Reshaping a minibinder against an archaeal DUF5678 protein

The surface this binder covers on its target, an archaeal DUF5678 domain-containing protein, runs from a loop near the N-terminus along the following helix and across neighboring helices and strands. It mixes aliphatic side chains and tyrosines with charges of both signs. The binder, 93 residues long, meets it mainly with three helices.

Target sequence: MASCIIDEKTALNQLKSYGKNTSWCNNNERKIREEYGGKYIAVYGGKCIDSDDDVDKLYEKLRNQNIDVRKVLVKYIPPSNLIWIL

Starting binder: GEKELEVYLPYPESSDHMIRRLKKSKLKEGFSIEFEKESKGNEIFIYIRVRMTKPTKESLKMFRLLKRIIKKLIKKGGTVEQVLHLIQLILLP

In silico complex, binder last:
Amino acid sequence: MASCIIDEKTALNQLKSYGKNTSWCNNNERKIREEYGGKYIAVYGGKCIDSDDDVDKLYEKLRNQNIDVRKVLVKYIPPSNLIWIL
Amino acid sequence: GEKELEVYLPYPESSDHMIRRLKKSKLKEGFSIEFEKESKGNEIFIYIRVRMTKPTKESLKMFRLLKRIIKKLIKKGGTVEQVLHLIQLILLP
């Protein structure tokens, strides 16, 4: 059974879905930085579905949840520079 | 060429984990991928080279699909993140 080759329509639809996840990150940048600063986040379906400070552990957690990691936006969130202890 | 695709794009540091994941991963049979970073002042650019090492019915289909969509992405000002995501979609098991 040929199990691995996606067609062009499916690939383009997945790129659109990825773009929606990117847009969600951009539209929620402050909230994401406050909650997830210094971590990697996994974004799928227009929301953060998991996070970890170690990207390899994040991918492992997603795999253990049977999530197809090829379809997930994984992004590093830099720490906020507004939080200083001086 | 017929067996190699090369993409050259600005490279944001935030994409490092995608490249590292692709380097660690076994791609679908018959493909290899290489990355070469190039510093130009304060900017980083990247060459992404996908090579079809074993032409089969399946690898030819995947490679043609990859080339077709990457051409569309580049025409529309696509980013390295979109290209890497596409490579993940098509070439990771």

All structures and binding effects here are computed, not measured. Each step mutates the binder and compares it with the reference, the best design so far. Mutated residues always belong to the binder, and the residues they touch belong to the target.

Step 1 changes leucine 73 to tryptophan and leucine 89 to glutamine. Leu73 rests on the target's Leu15, and Leu89 on Gln14 and Arg70. Predicted affinity is much lower, and no reliable complex emerges. Added bulk at one site or polarity at the other may disrupt the nonpolar packing.

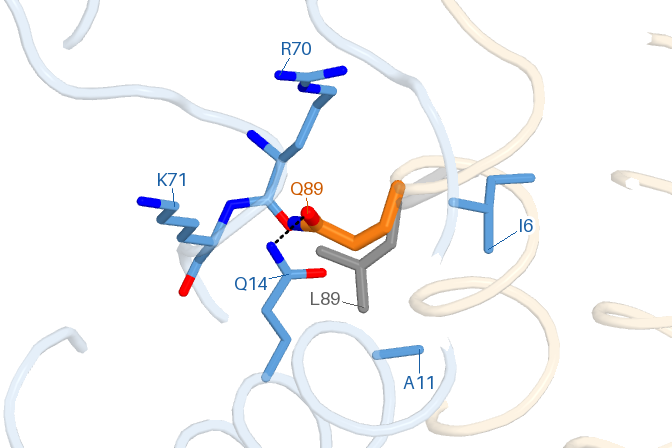
Leucine 89 to glutamine near the target's Gln14 and Arg70, with the old side chain gray, the new one orange and target residues blue. These views use one predicted model apiece and draw its polar contacts as dashes; the text follows the consensus of the predictions, so the two can differ.

Step 2 takes arginine 21 to leucine and glutamate 58 to aspartate. These lie against the target's Tyr59 and Ile5, respectively. The design is predicted to bind more tightly and becomes the reference. Both partners stay the same. Leucine may suit the tyrosine ring better by covering it without bringing a charge, though Asp58 could also contribute.

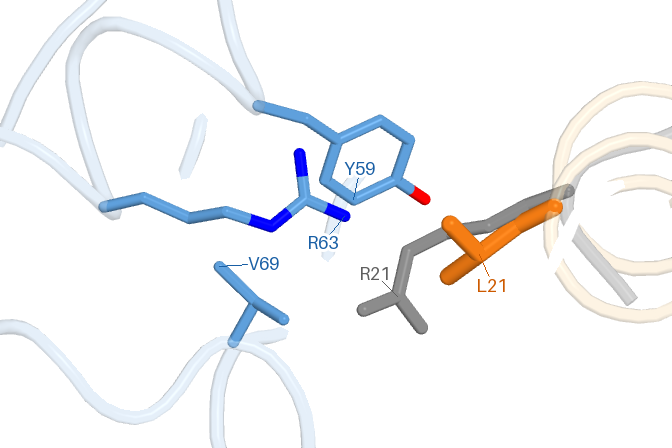
Arginine 21 to leucine, with the target's Tyr59, Arg63 and Val69.

In step 3, isoleucine 69 to valine accompanies glutamate 81 to isoleucine. Ile69 touches the target's Glu8 and Leu12, while Glu81 only grazes Tyr18. The calculation disfavors the pair. Val69 keeps both partners, Ile81 has no lasting contact, and the binder's Leu89 shifts toward Ile6 and Ala11. The smaller valine may fill its space less well.

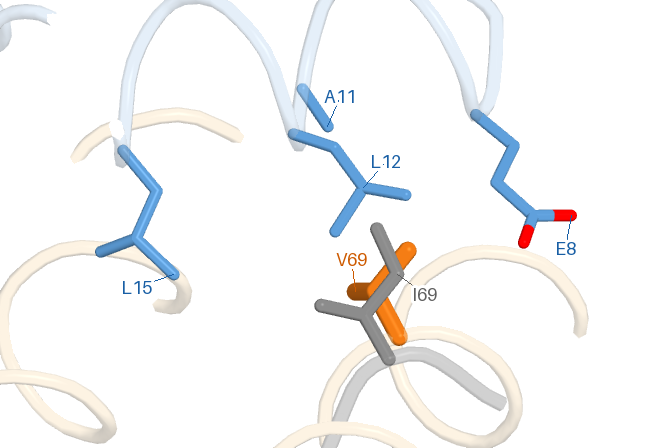
Isoleucine 69 to valine, with the target's Glu8, Leu12 and Leu15.

Step 4 brings leucine 89 to lysine and leucine 92 to glutamine. Leu89 sits against the target's Gln14, Leu15 and Arg70, and Leu92 packs on Arg70 and hydrogen-bonds to it through the backbone. Predicted binding is far weaker, with no dependable placement of the binder. Both mutations remove nonpolar surface, and lysine probably puts a positive charge near the arginine.

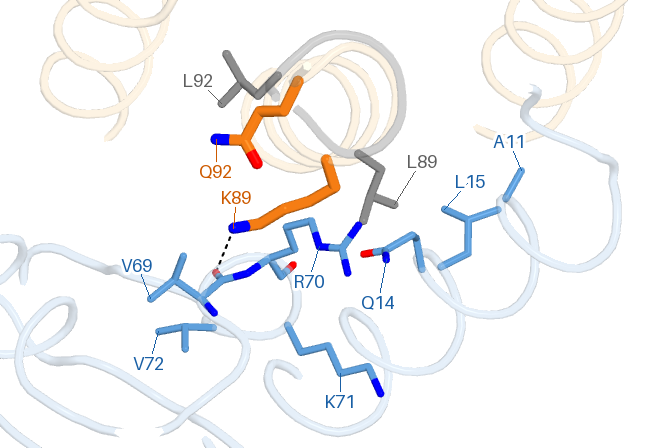
Leucine 89 to lysine and leucine 92 to glutamine, near the target's Gln14, Leu15 and Arg70.

Step 5 tries leucine 21 to lysine with glutamate 81 to aspartate. Leu21 covers the target's Tyr59, and Glu81 brushes Tyr18. The combination is predicted to be very harmful. Those contacts persist and the binder's His17 reaches Tyr59, but its Arg20 loses a salt bridge to the target's Asp56. A charge at position 21 may unsettle this patch.

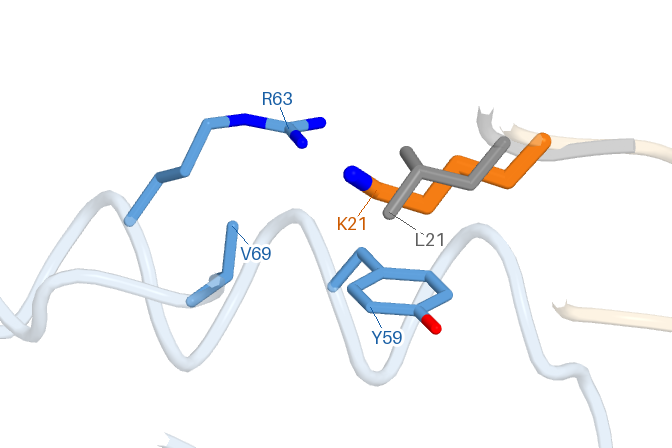
Leucine 21 to lysine, with the target's Tyr59, Arg63 and Val69.

Step 6 pairs leucine 21 to lysine with glutamate 81 to isoleucine, starting from the same contacts with Tyr59 and Tyr18. Predicted affinity is again much lower. Lys21 stays on Tyr59, Ile81 makes no steady contact, and the Arg20 bridge disappears again, as does some binder packing on the target's Arg70 and Lys71. The shared lysine is the likelier cause, although position 81 changes both times.

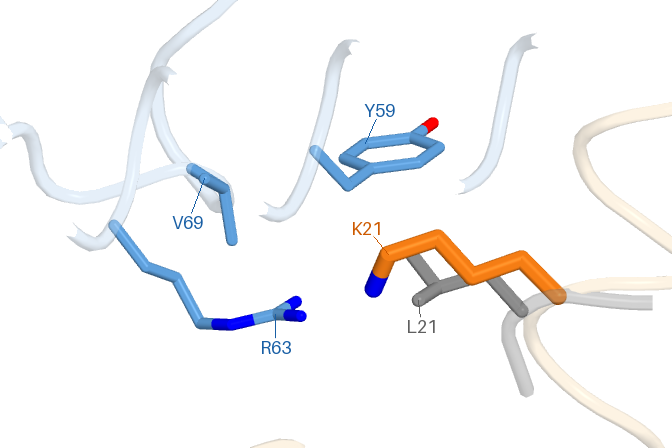
Leucine 21 to lysine in this pairing, beside the target's Tyr59, Arg63 and Val69.

Step 7 turns lysine 24 to glutamate and leucine 73 to alanine. Lys24 forms a salt bridge with the target's Asp56, and Leu73 touches Leu15. This design is predicted to bind more weakly. Glu24 now faces a like charge, and Ala73 falls short of the target. New contacts from the binder's Gln82 and Gln88 apparently do not compensate.

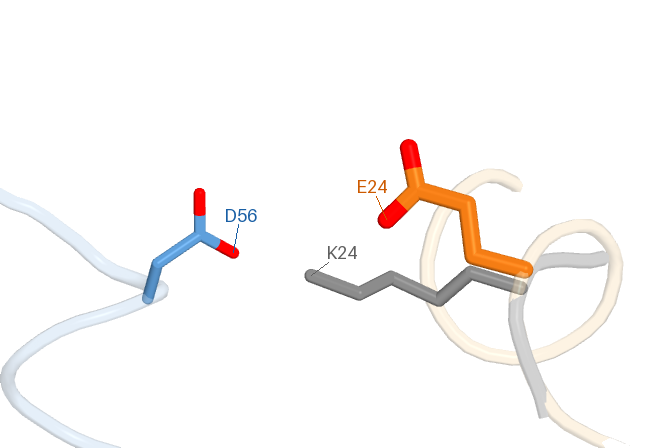
Lysine 24 to glutamate, with the target's Asp56.

Step 8 combines arginine 20 to glutamate with isoleucine 69 to glycine. Arg20 pairs with the target's Asp56, and Ile69 lies on Glu8 and Leu12. The calculation strongly disfavors the result. The binder docks differently, and neither new residue holds a contact. Charge reversal and lost packing are both plausible causes, and glycine also tends to destabilize helices.

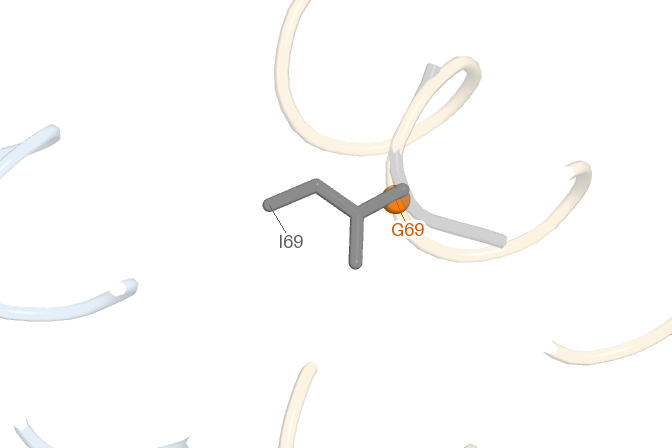
Isoleucine 69 to glycine, with the old binder overlaid on the new pose and no target residue near enough to draw.

In step 9, the mutations are arginine 20 to serine and leucine 89 to arginine. The old residues provide a bridge to the target's Asp56 and packing on Gln14, Leu15 and Arg70, respectively. Predicted binding is much weaker, and the binder's position is uncertain. Serine cannot form a salt bridge, and arginine probably suits the leucine's site poorly.

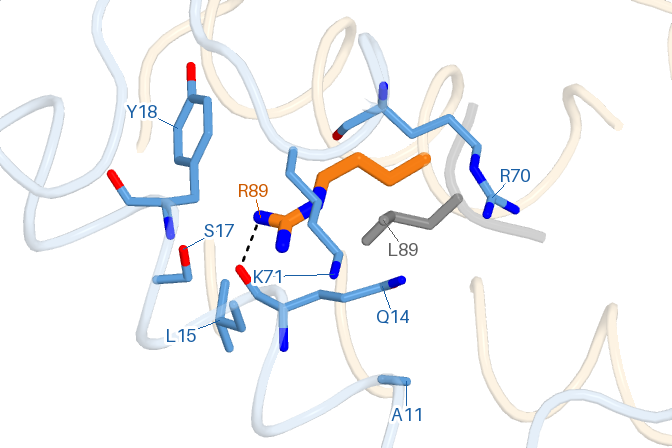
Leucine 89 to arginine, near the target's Gln14, Leu15 and Arg70.

Step 10 changes lysine 23 to glutamate and glutamine 88 to isoleucine. Lys23 has no regular partner, and Gln88 skims the target's Val69 and Arg70. Predicted affinity is higher, so both mutations join the reference. Ile88 packs on Arg70, while the binder's Leu89 trades that residue for Ile6 and Ala11. Isoleucine may suit the arginine's hydrocarbon stem, though Glu23, still out of contact, could help through overall charge.

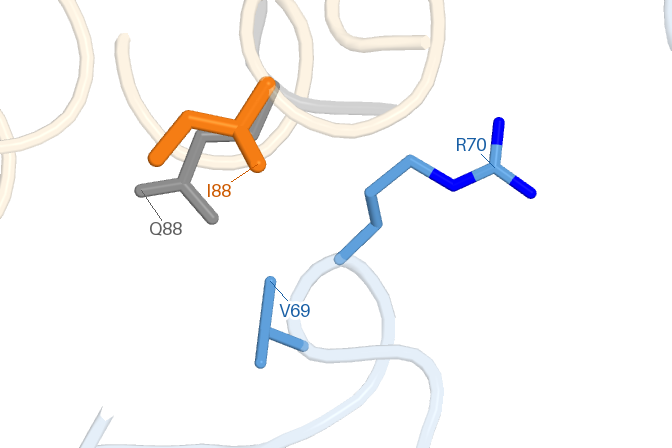
Glutamine 88 to isoleucine, with the target's Val69 and Arg70.

Step 11 introduces lysine 24 to glycine and leucine 86 to proline. Lys24 bridges to the target's Asp56, and Leu86 leans on Leu15. These mutations are predicted to be very harmful. Gly24 loses its partner, Pro86 hardly reaches Leu15, and the binder shifts, giving up some packing on the target's Ile5. Both substitutions can also disrupt the helices they sit in.

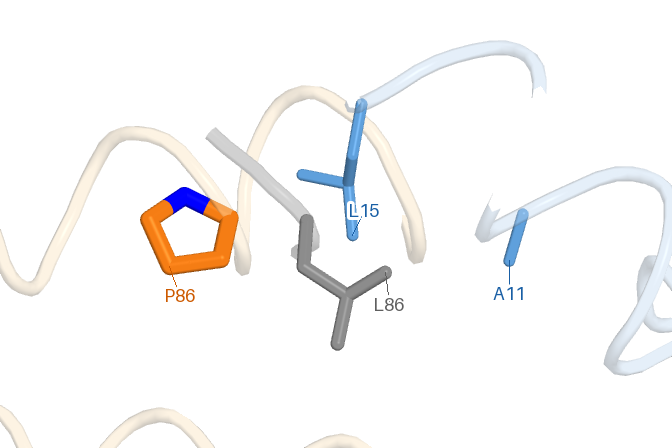
Leucine 86 to proline, with the target's Ala11 and Leu15.

Step 12 takes leucine 65 to lysine and leucine 89 to glutamate. Leu65 contacts the target's Ile6, Asp7 and Glu8, and Leu89 contacts Ile6, Ala11 and Gln14. The design is predicted to bind far more weakly, and no credible pose results. Although the target has opposite charges nearby, burying charged groups beside its Ile6 probably costs more than pairing could repay.

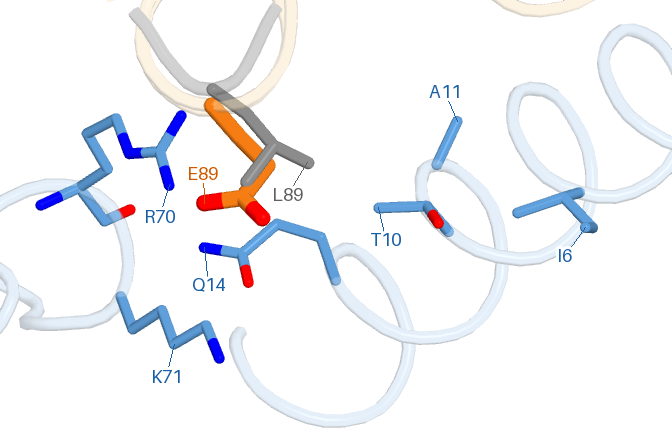
Leucine 89 to glutamate, near the target's Ile6, Ala11, Gln14 and Arg70.

Step 13 tests histidine 17 to proline and lysine 61 to valine. His17 touches the target's Tyr40, Val55 and Val74 and hydrogen-bonds to the Val74 backbone, while Lys61 lies on Ile5. The calculation favors this design, making it the reference. Pro17 keeps Tyr40 and Val74, and its backbone hydrogen-bonds to Tyr59 instead. Val61 stays on Ile5. Compact nonpolar residues may fit both patches better, and proline is often tolerated early in a helix, but the two effects cannot be separated.

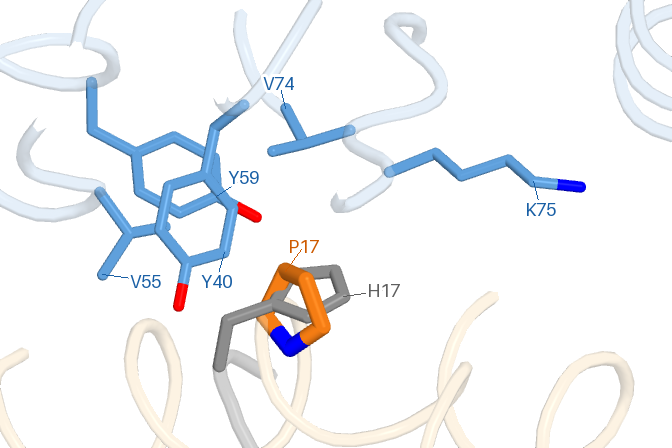
Histidine 17 to proline, with the target's Tyr40, Val55, Tyr59 and Val74.

Step 14 makes two swaps, leucine 65 to isoleucine and histidine 85 to leucine. Leu65 packs against the target's Ile6 and Glu8, and His85 against Leu15 and Tyr18. Predicted affinity is lower. Leu85 keeps its partners, but Ile65 only grazes Ile5 and Ile6. Isoleucine branches nearer the backbone, which may deny it leucine's reach here.

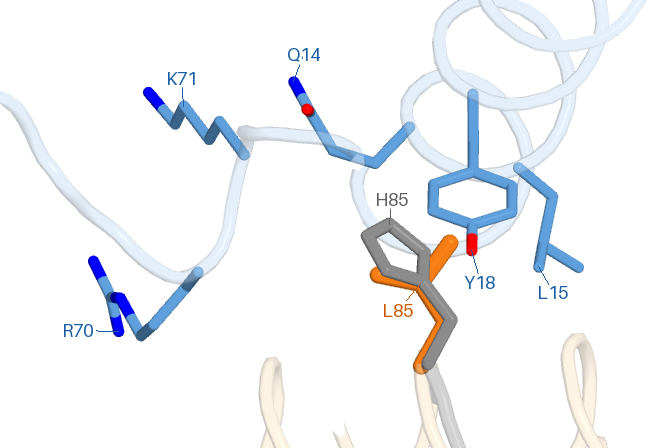
Histidine 85 to leucine, with the target's Leu15 and Tyr18.

Step 15 changes proline 12 to serine and leucine 89 to isoleucine. Pro12 has no steady contact, and Leu89 touches the target's Gln14 and Arg70. The pair is predicted to be harmless but brings no clear gain, so the reference stands. Ser12 stays clear, while Ile89 settles among Ile6, Ala11, Gln14 and Leu15. Unlike the polar replacements, isoleucine preserves the greasy character this site seems to need.

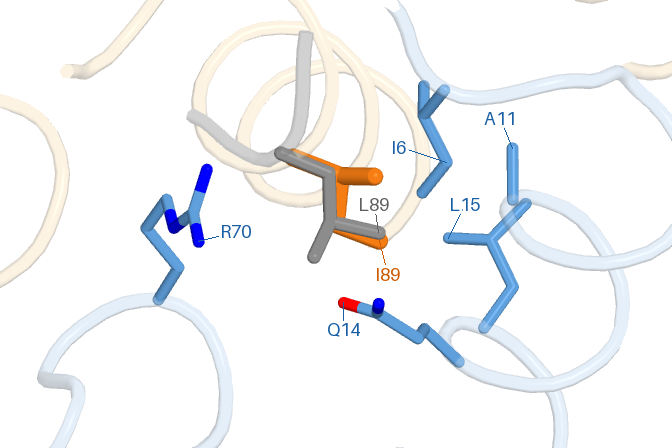
Leucine 89 to isoleucine, with the target's Ile6, Ala11, Gln14 and Leu15.

Step 16 pairs tyrosine 8 to arginine, in a strand, with glutamate 29 to proline, in a loop. Neither old residue consistently touches the target. Predicted binding is essentially unchanged, and the reference is kept. The replacements also make no steady contact, which probably explains the indifference.

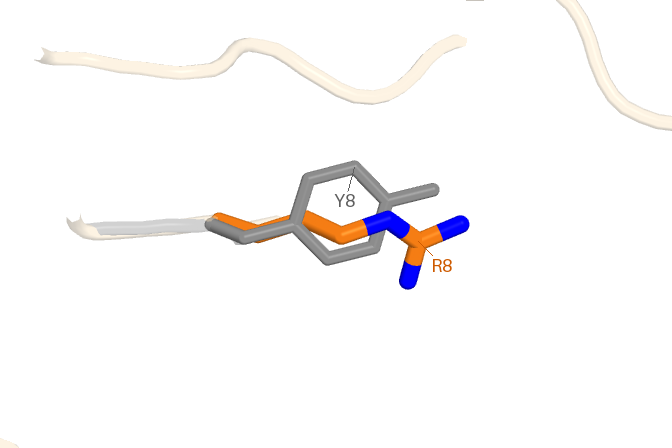
Tyrosine 8 to arginine, with no target residue close enough to draw.

Step 17 takes proline 17 to isoleucine and methionine 18 to tryptophan. Pro17 rests on the target's Tyr40 and Val74 and hydrogen-bonds to Tyr59, while Met18 touches Tyr18. Predicted affinity is far lower. Ile17 keeps the packing and adds Lys75 but loses the hydrogen bond, and Trp18 lies on the target's Leu73 instead of Tyr18. The larger side chains may crowd this patch.

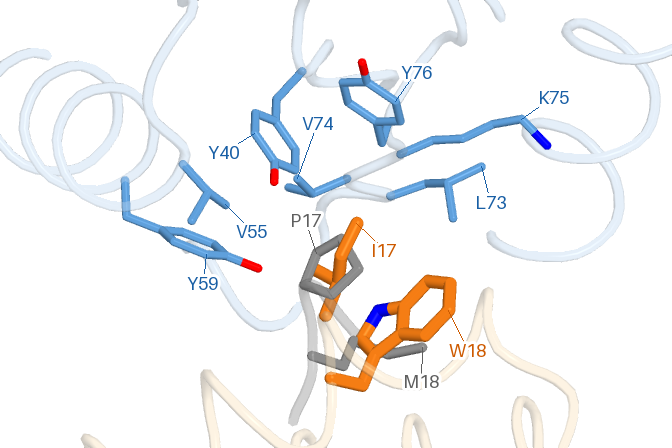
Proline 17 to isoleucine and methionine 18 to tryptophan, with the target's Tyr40, Tyr59, Leu73, Val74 and Lys75.

In step 18, serine 25 to lysine comes with leucine 65 to phenylalanine. Ser25 just brushes the target's Arg63, and Leu65 sits on Ile6 and Glu8. The calculation strongly disfavors them. Lys25 presses its positive charge against Arg63, and Phe65 adds Asp7, while binder packing from Asp58 to Ile5 and from Leu73 to Leu15 disappears. Repulsion, excess bulk or both could be responsible.

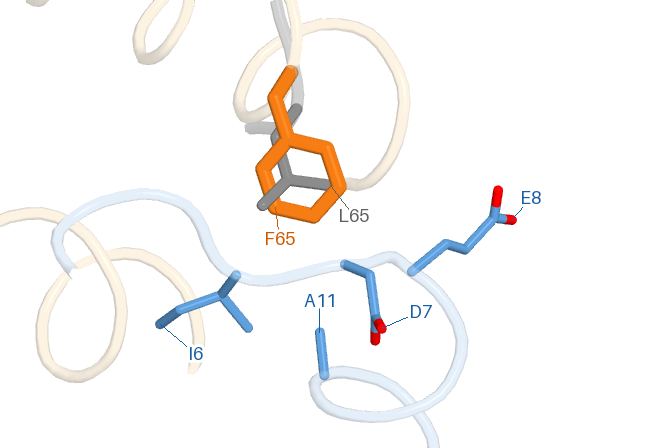
Leucine 65 to phenylalanine, with the target's Ile6, Asp7 and Glu8.

Step 19 combines isoleucine 88 to phenylalanine with leucine 89 to isoleucine. Both old residues touch the target's Arg70, and Leu89 also meets Gln14. Predicted binding is much weaker. Phe88 remains on Arg70, Ile89 sits as in step 15, and the binder's Leu73 loses the target's Leu15. Because Ile89 is tolerated in that earlier step, suspicion falls on the bulky phenylalanine, alone or in combination.

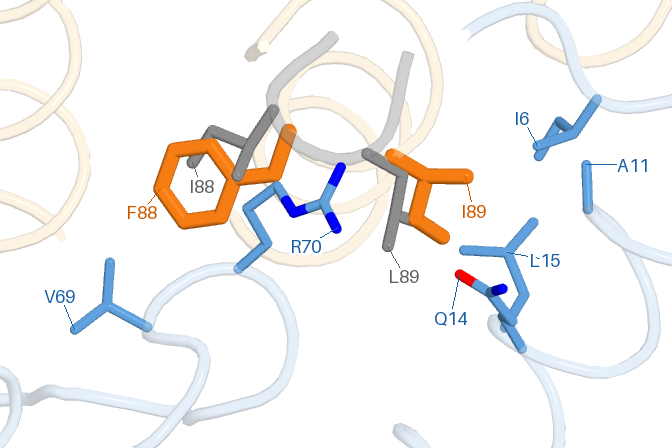
Isoleucine 88 to phenylalanine and leucine 89 to isoleucine, with the target's Ile6, Gln14, Leu15 and Arg70.

The best design is the reference from step 13, carrying Pro17, Leu21, Glu23, Asp58, Val61 and Ile88. Its complex is modelled with confidence, and its predicted affinity is much higher than that of the starting binder.

Final binder: GEKELEVYLPYPESSDPMIRLLEKSKLKEGFSIEFEKESKGNEIFIYIRVRMTKPTKDSLVMFRLLKRIIKKLIKKGGTVEQVLHLIILILLP

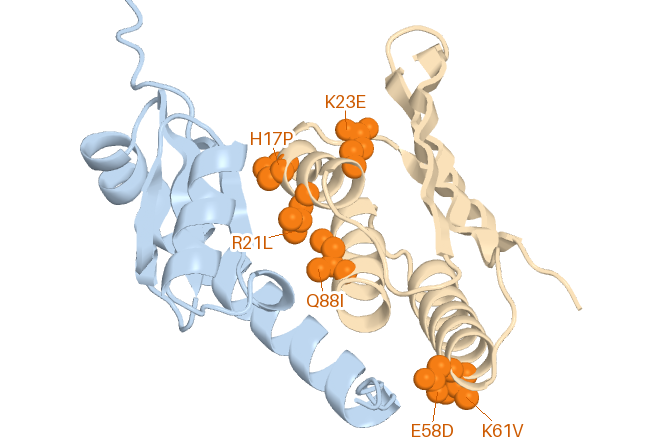
The final complex, with the target pale blue, the binder pale orange and side chains that differ from the start as orange spheres.

Since mutations come in pairs, individual preferences are inferences, but the predictions favor medium-sized nonpolar side chains over much of this surface. Binder positions 65, 69, 73 and 86 suit leucine or isoleucine as originally placed, covering the target's Ile6, Glu8 and Leu15. Position 89 takes either residue, Ile88 lies on the target's Arg70, and Val61 on its Ile5. Compact Pro17 and uncharged Leu21 suit the target's patch of Tyr40, Tyr59 and Val74.

Charge is favored where it has a partner: the binder's Arg20 and Lys24 opposite the target's Asp56. Its Arg68 and Lys72 similarly pair with the target's Glu8, though they go untested. The predictions argue against polar or charged residues at binder position 89, lysine at 21, like charges facing the target's Asp56 or Arg63, large aromatics in place of fitted aliphatic side chains, and glycine or proline in the middle of a contacting helix.